Scientist: The target is V-type ATP synthase subunit F from Acholeplasma: MPEIVACSTNESFIILRSVGVTVYVDNDLKNVEEHIAKYASSDSKIIIYDAVSEAYVQTLLEKYEESMYPIFLKLPSGLKHEDTLSELKLLVEKSIGISII

The starting minibinder is: NAVENAFLILLGGPLLIIVRRMQKKGKKEYSDEEKEKVKEAVKYIDENIEKNKKSPEKVDPKKVVKKAVDKTLDAAEVIFNN

Predicted structure:
Amino acid sequence: MPEIVACSTNESFIILRSVGVTVYVDNDLKNVEEHIAKYASSDSKIIIYDAVSEAYVQTLLEKYEESMYPIFLKLPSGLKHEDTLSELKLLVEKSIGISII
Amino acid sequence: NAVENAFLILLGGPLLIIVRRMQKKGKKEYSDEEKEKVKEAVKYIDENIEKNKKSPEKVDPKKVVKKAVDKTLDAAEVIFNN
């Protein structure tokens, strides 16, 4: 079973294959939702999704509330393009209270 | 480029999700072990983004992302289990 998967109706997700992510893209949202649920019940650790599936993923989050895995990661994350890594580092530093220099 | 976008997508997101879940459960402070694991993961990510900018032909995106995710999840697991 793939460790990191990405599911969407959006063909832009296909680029994630270049970094080793298993990608499922389908024009039919019902098929996308079925694949998200299947991966969530399997051994997948990170499930990447976007706004098209947000309502469905919210229903799944309740089921996995006490489990560490799967981690549902929405894209876009809300970070800006130019400063994205720096913004992520700062957010982690603020959340954990450490300096990463 | 694809490596930088993948770092956006795969790195701090999972760790931040776990951190925020633990804060919701009342976690207010982090141990030295938890902090060191986070520092290790972020340092690895930062170093490989810089390497990719300088010498992209020497970077294997699949391997770098895999190791970065592994370090990120290691940190998240320490935090989740404490």

All structures and binding changes here are computed predictions, not measurements.

Binder V38 rests against target I96 and I98. Is the V38E mutant a poorer binder?

Colleague: Yes, it is predicted to be far poorer. No reliable pose emerges, but a charge probably fits badly between those hydrophobic side chains.

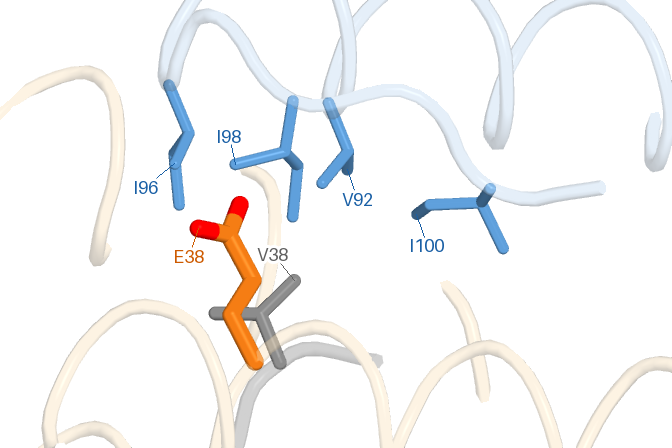
V38E laid onto the earlier pose, with the old side chain gray, the new one orange, and target V92, I96, I98 and I100 blue. Here and below, any dashes link polar atoms that lie close in one sampled model; the text follows the consensus of the predictions, so the two can differ.

Scientist: Binder F80 lies on target S67 and M68. Does F80R make the binder stick better?

Colleague: No, predicted binding is much worse. Arginine keeps only target M68, so a flexible, charged chain may be a poor replacement for the ring.

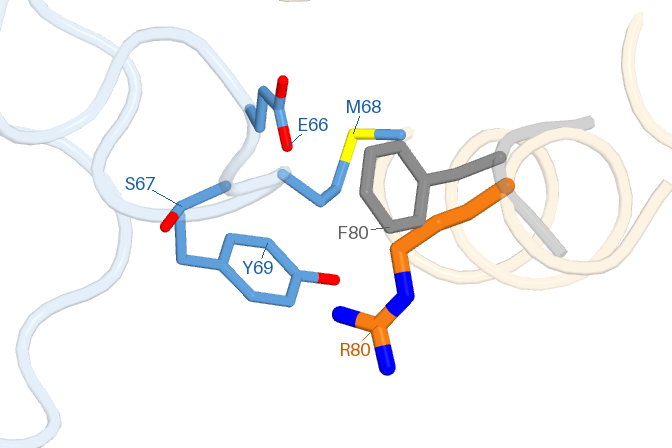
F80R beside target E66, S67, M68 and Y69.

Scientist: Binder R21 hydrogen-bonds to the target backbone at E65 and S67. After R21S, is binding more or less avid?

Colleague: Far less avid, the prediction suggests. The pose is uncertain, but serine is presumably too short to make those bonds.

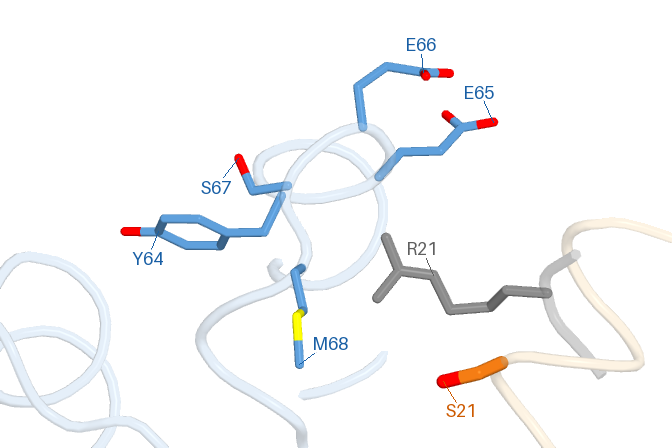
R21S laid onto the earlier pose, near target E65, E66 and S67.

Scientist: Does replacing that same arginine through R21L improve binding?

Colleague: No, predicted binding declines sharply. Leucine finds no lasting contact, and the binder shifts. Both substitutions suggest that this position needs a long hydrogen-bond donor.

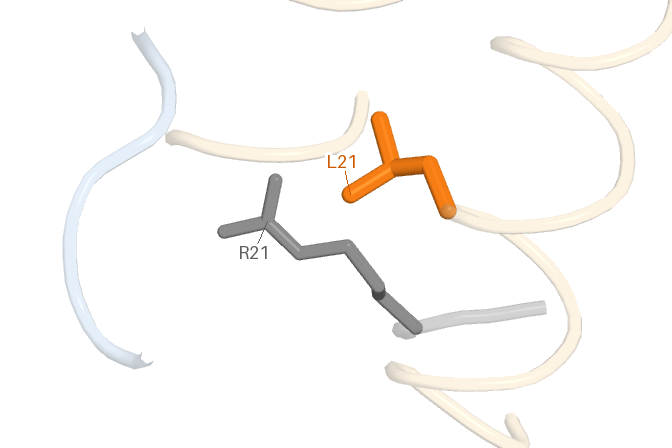
R21L, with the old binder laid onto the new pose and no target residue near enough to draw.

Scientist: Back at binder F80, on target S67 and M68, is binding gained or reduced with F80W?

Colleague: Gained, in the prediction, and this becomes the parent sequence. Tryptophan keeps both contacts and adds target E66, while binder N5 meets target H81. A ring bearing a polar group may suit this partly polar loop.

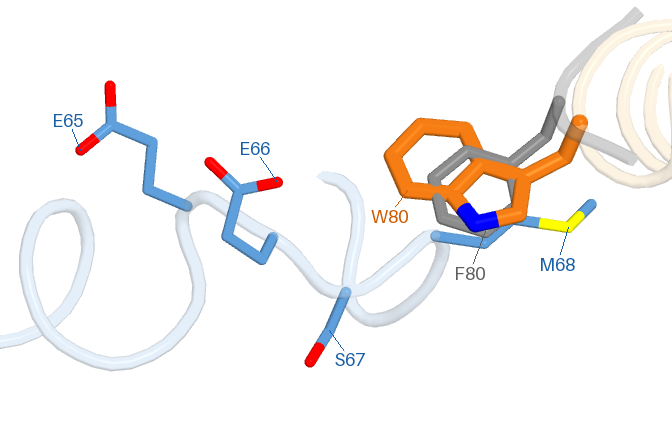
F80W beside target E65, E66, S67 and M68.

Scientist: Next come P14L, M22L and K39L together. Binder P14 touches target I46, binder M22 has no stable partner, and binder K39 touches target I98. Is this mutant a poorer binder?

Colleague: No, it is predicted to be better, and all three carry forward. Binder L14 only grazes target I46, but L22 covers target V92, S95 and I96, and L39 meets target I96, I98 and I100. Fuller hydrophobic packing plausibly helps, though no single substitution can take the credit.

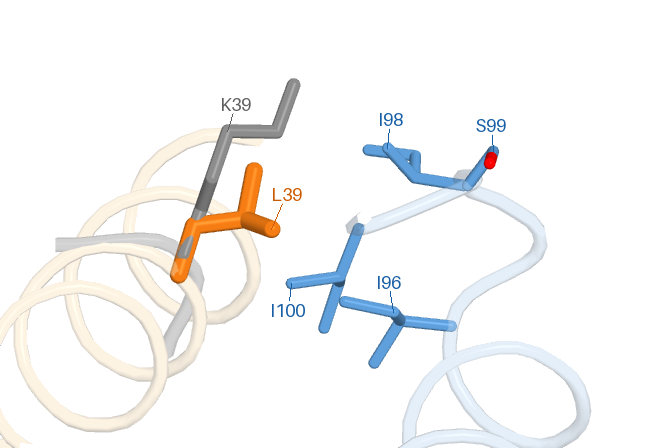
K39L beside target I96, I98, S99 and I100.

Scientist: Binder W80 spans target E66, S67 and M68. Does W80H make it stick better?

Colleague: No, computed binding stays roughly level, so tryptophan remains. Histidine touches only target M68, as arginine did, so contacts alone don't explain their different outcomes. Keeping a ring may matter.

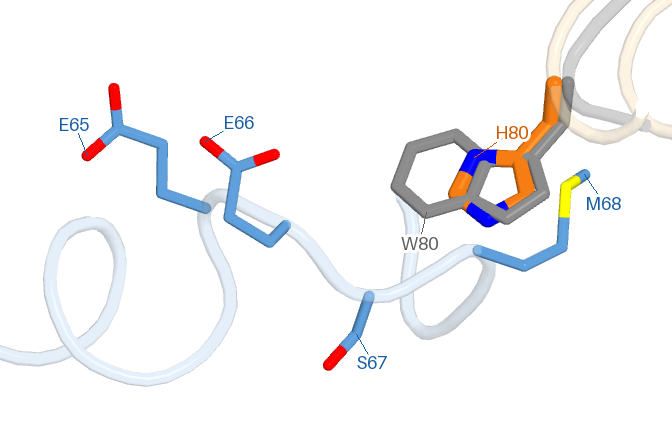
W80H beside target E65, E66, S67 and M68.

Scientist: Binder A2 touches target I15, binder I17 sits on target I46, I71 and L73, and binder I49 meets target L85. After A2R, I17T and I49M, is binding more or less avid?

Colleague: Much less avid, as modelled, and the pose moves. Arginine loses its contact, threonine merely brushes target I71 and L73, and methionine keeps target L85. Lost hydrophobic packing is a likely cause, but the substitutions can't be separated.

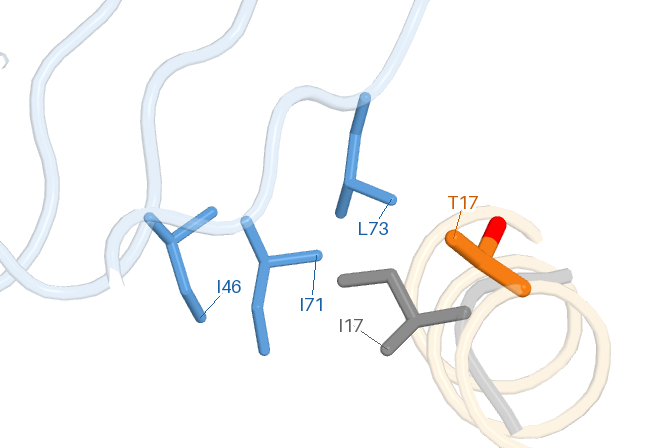
I17T beside target I46, I71 and L73.

Scientist: Binder L8 has no persistent target contact in the parent sequence. Does L8E improve binding?

Colleague: Yes, predicted binding improves, and L8E is kept. Glutamate only skims target H81, but binder N5 gains a hydrogen bond to the backbone of target L79, and binder V3 meets target I15. The benefit may be indirect, through better seating of the first helix.

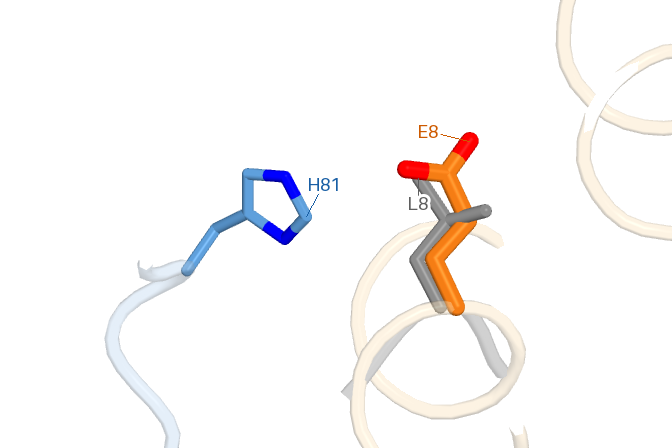
L8E beside target H81.

Scientist: With binder N5 now bonded to target L79, is binding gained or reduced with N5A?

Colleague: Greatly reduced, in the prediction. Alanine cannot make that bond and just grazes target L16. The binder shifts and loses contacts with target I15 and S18, suggesting that asparagine anchors this end of the helix.

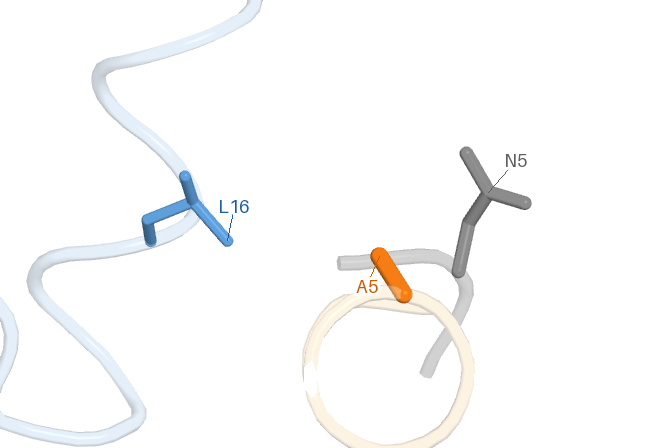
N5A near target L16, with the old binder laid onto the new pose.

Scientist: Binder L22 nestles against target V92, S95 and I96. Is the L22W mutant a poorer binder?

Colleague: Yes, it is expected to be far poorer. The pose changes and tryptophan holds no stable contact, probably because it is too bulky for the space leucine fills.

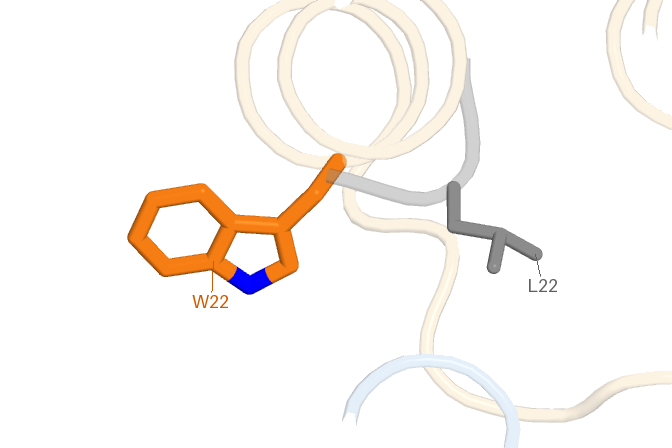
L22W, with the old binder laid onto the new pose and no target residue near enough to draw.

Scientist: Binder I9 touches target L75, P76 and L79 through H81. Binder P61 meets target V19, and binder L73 lies on target E3, K45, I46 and Y69. Do I9L, P61V and L73D make it stick better?

Colleague: No, modelled binding is far worse. Leucine keeps only target L75 and P76, valine retains target V19, and aspartate trades its position's packing for a salt bridge to target K45. Binder N5 also loses its bond. The salt bridge apparently cannot repay these combined losses.

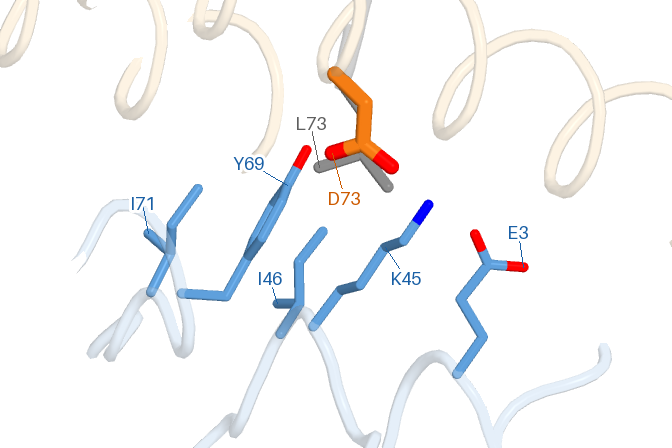
Binder substitution L73D beside target E3, K45, I46 and Y69.

Scientist: Binder W80 still covers target E66 through M68. After W80Y, is binding more or less avid?

Colleague: Apparently neither; predicted binding looks unchanged, and the parent sequence stays. Tyrosine contacts target S67 and M68 and hydrogen-bonds to the backbone of target E66, consistent with a site that accepts several aromatic rings.

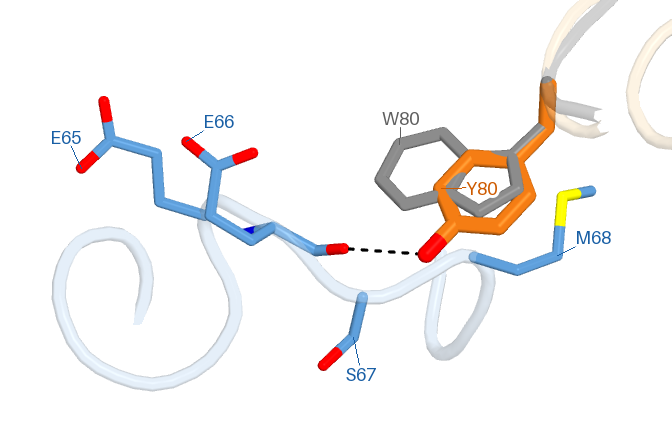
W80Y beside target E65, E66, S67 and M68.

Scientist: Binder A6 touches target I15. Does A6L improve on the parent sequence?

Colleague: No, predicted binding declines. Leucine reaches target I15 and L16, but binder A2 and V3 each lose a contact, and binder N5 loses its bond. The larger side chain may wedge its neighbours away.

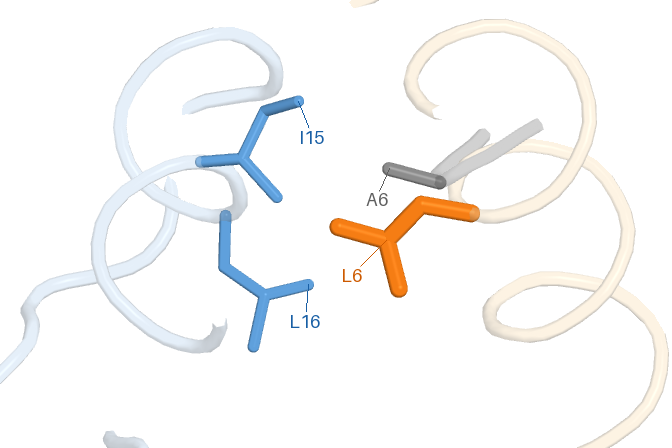
A6L beside target I15 and L16.

Scientist: Binder G13 brushes target L73 and L75, binder Q23 grazes target L91, and binder D70 sits near the like-charged target E3. Is binding gained or reduced with G13K, Q23D and D70E?

Colleague: Neither; it is computed to be about the same, so none is kept. Lysine lies along target L73 and L75 and forms a salt bridge with target E82, while neither new acid holds a contact. Gains and losses, including several elsewhere, may cancel.

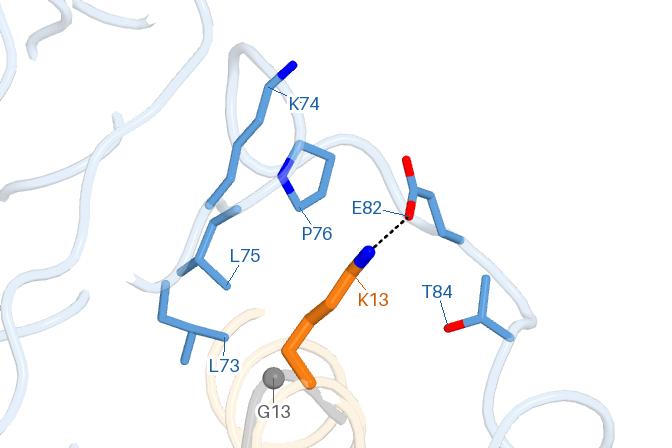
G13K beside target L73, L75 and E82.

Scientist: Binder V42 contacts target V92 and I100. Is the V42M mutant a poorer binder?

Colleague: No, it is predicted to be equivalent, and valine stays. Methionine touches target K89, V92 and E93, while binder K35 and L39 lose target I98 and I100 respectively. It looks like an even trade.

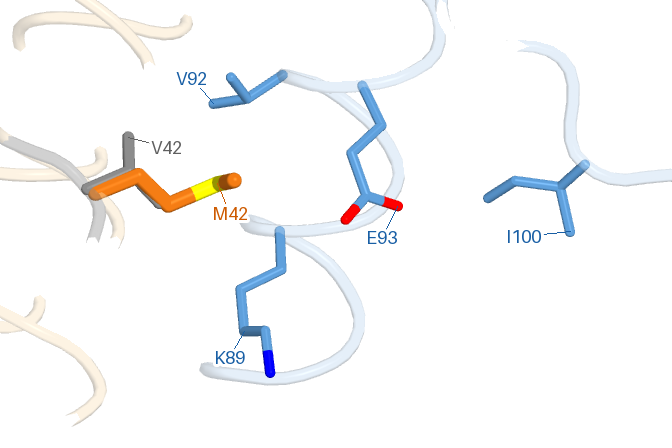
V42M beside target K89, V92, E93 and I100.

Scientist: Binder K35 leans on target I98. Does K35F make it stick better?

Colleague: No, predicted binding worsens. Phenylalanine reaches target I96 and I98, but binder L39 loses target I96. The ring may compete with a neighbour that already packs well.

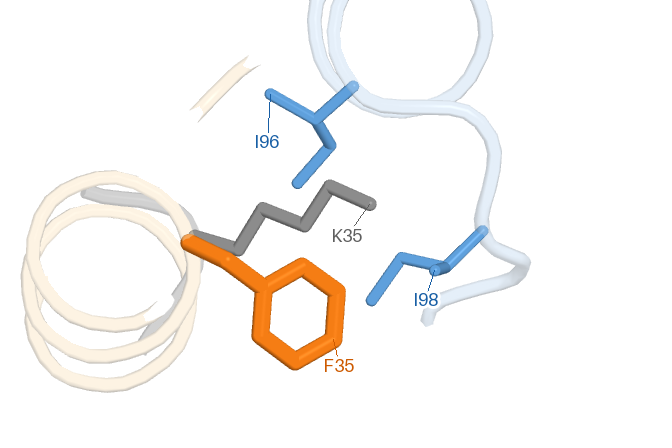
K35F beside target I96 and I98.

Scientist: Binder E8 skims target H81, binder K27 has no regular partner, and binder K62 lies across target S18, V19 and G20. Do E8H, K27Y and K62L improve binding?

Colleague: No, modelled binding declines. Histidine settles against target H81, tyrosine brushes target S95, and leucine keeps only target V19. Binder N5 again loses its bond, which may contribute, though no substitution can be blamed alone.

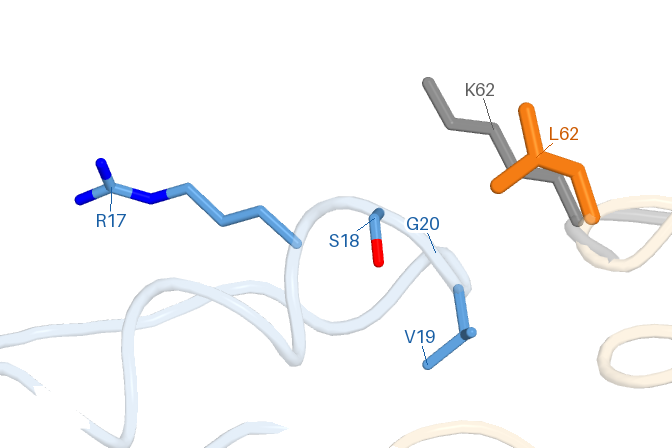
K62L beside target R17, S18, V19 and G20.

Scientist: Which design ranks best overall?

Colleague: The one carrying L8E, P14L, M22L, K39L and F80W. It is predicted to bind far better than the start, with a confidently modelled interface: NAVENAFEILLGGLLLIIVRRLQKKGKKEYSDEEKEKVLEAVKYIDENIEKNKKSPEKVDPKKVVKKAVDKTLDAAEVIWNN

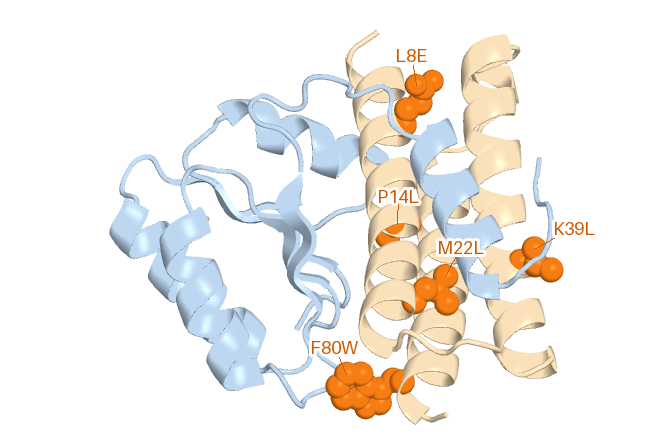
The final complex, with the target pale blue, the binder pale orange, and side chains that differ from the start as orange spheres.

Scientist: What does this target want from a binder?

Colleague: The predictions favor medium-sized hydrophobic side chains against target V92, I96, I98 and I100, supplied by binder L22, L39 and V42, with methionine tolerated at 42. Binder I9, I17 and L73 cover the target's strands and adjoining loops, although their importance is inferred only from combined substitutions.

They also favor hydrogen bonds to the target's loop backbones. In the final design, binder N5 bonds to target L79 and binder R21 to target M68. Binder position 8 does better with glutamate than leucine, and position 80 suits an aromatic ring with a polar group, whether tryptophan, tyrosine or histidine.

On the binder, they disfavor replacing N5 or R21, putting an acid at 38 or arginine at 80, and adding bulk through leucine at 6, tryptophan at 22 or phenylalanine at 35. An extra contact seems to be worth little when it dislodges the contacts around it.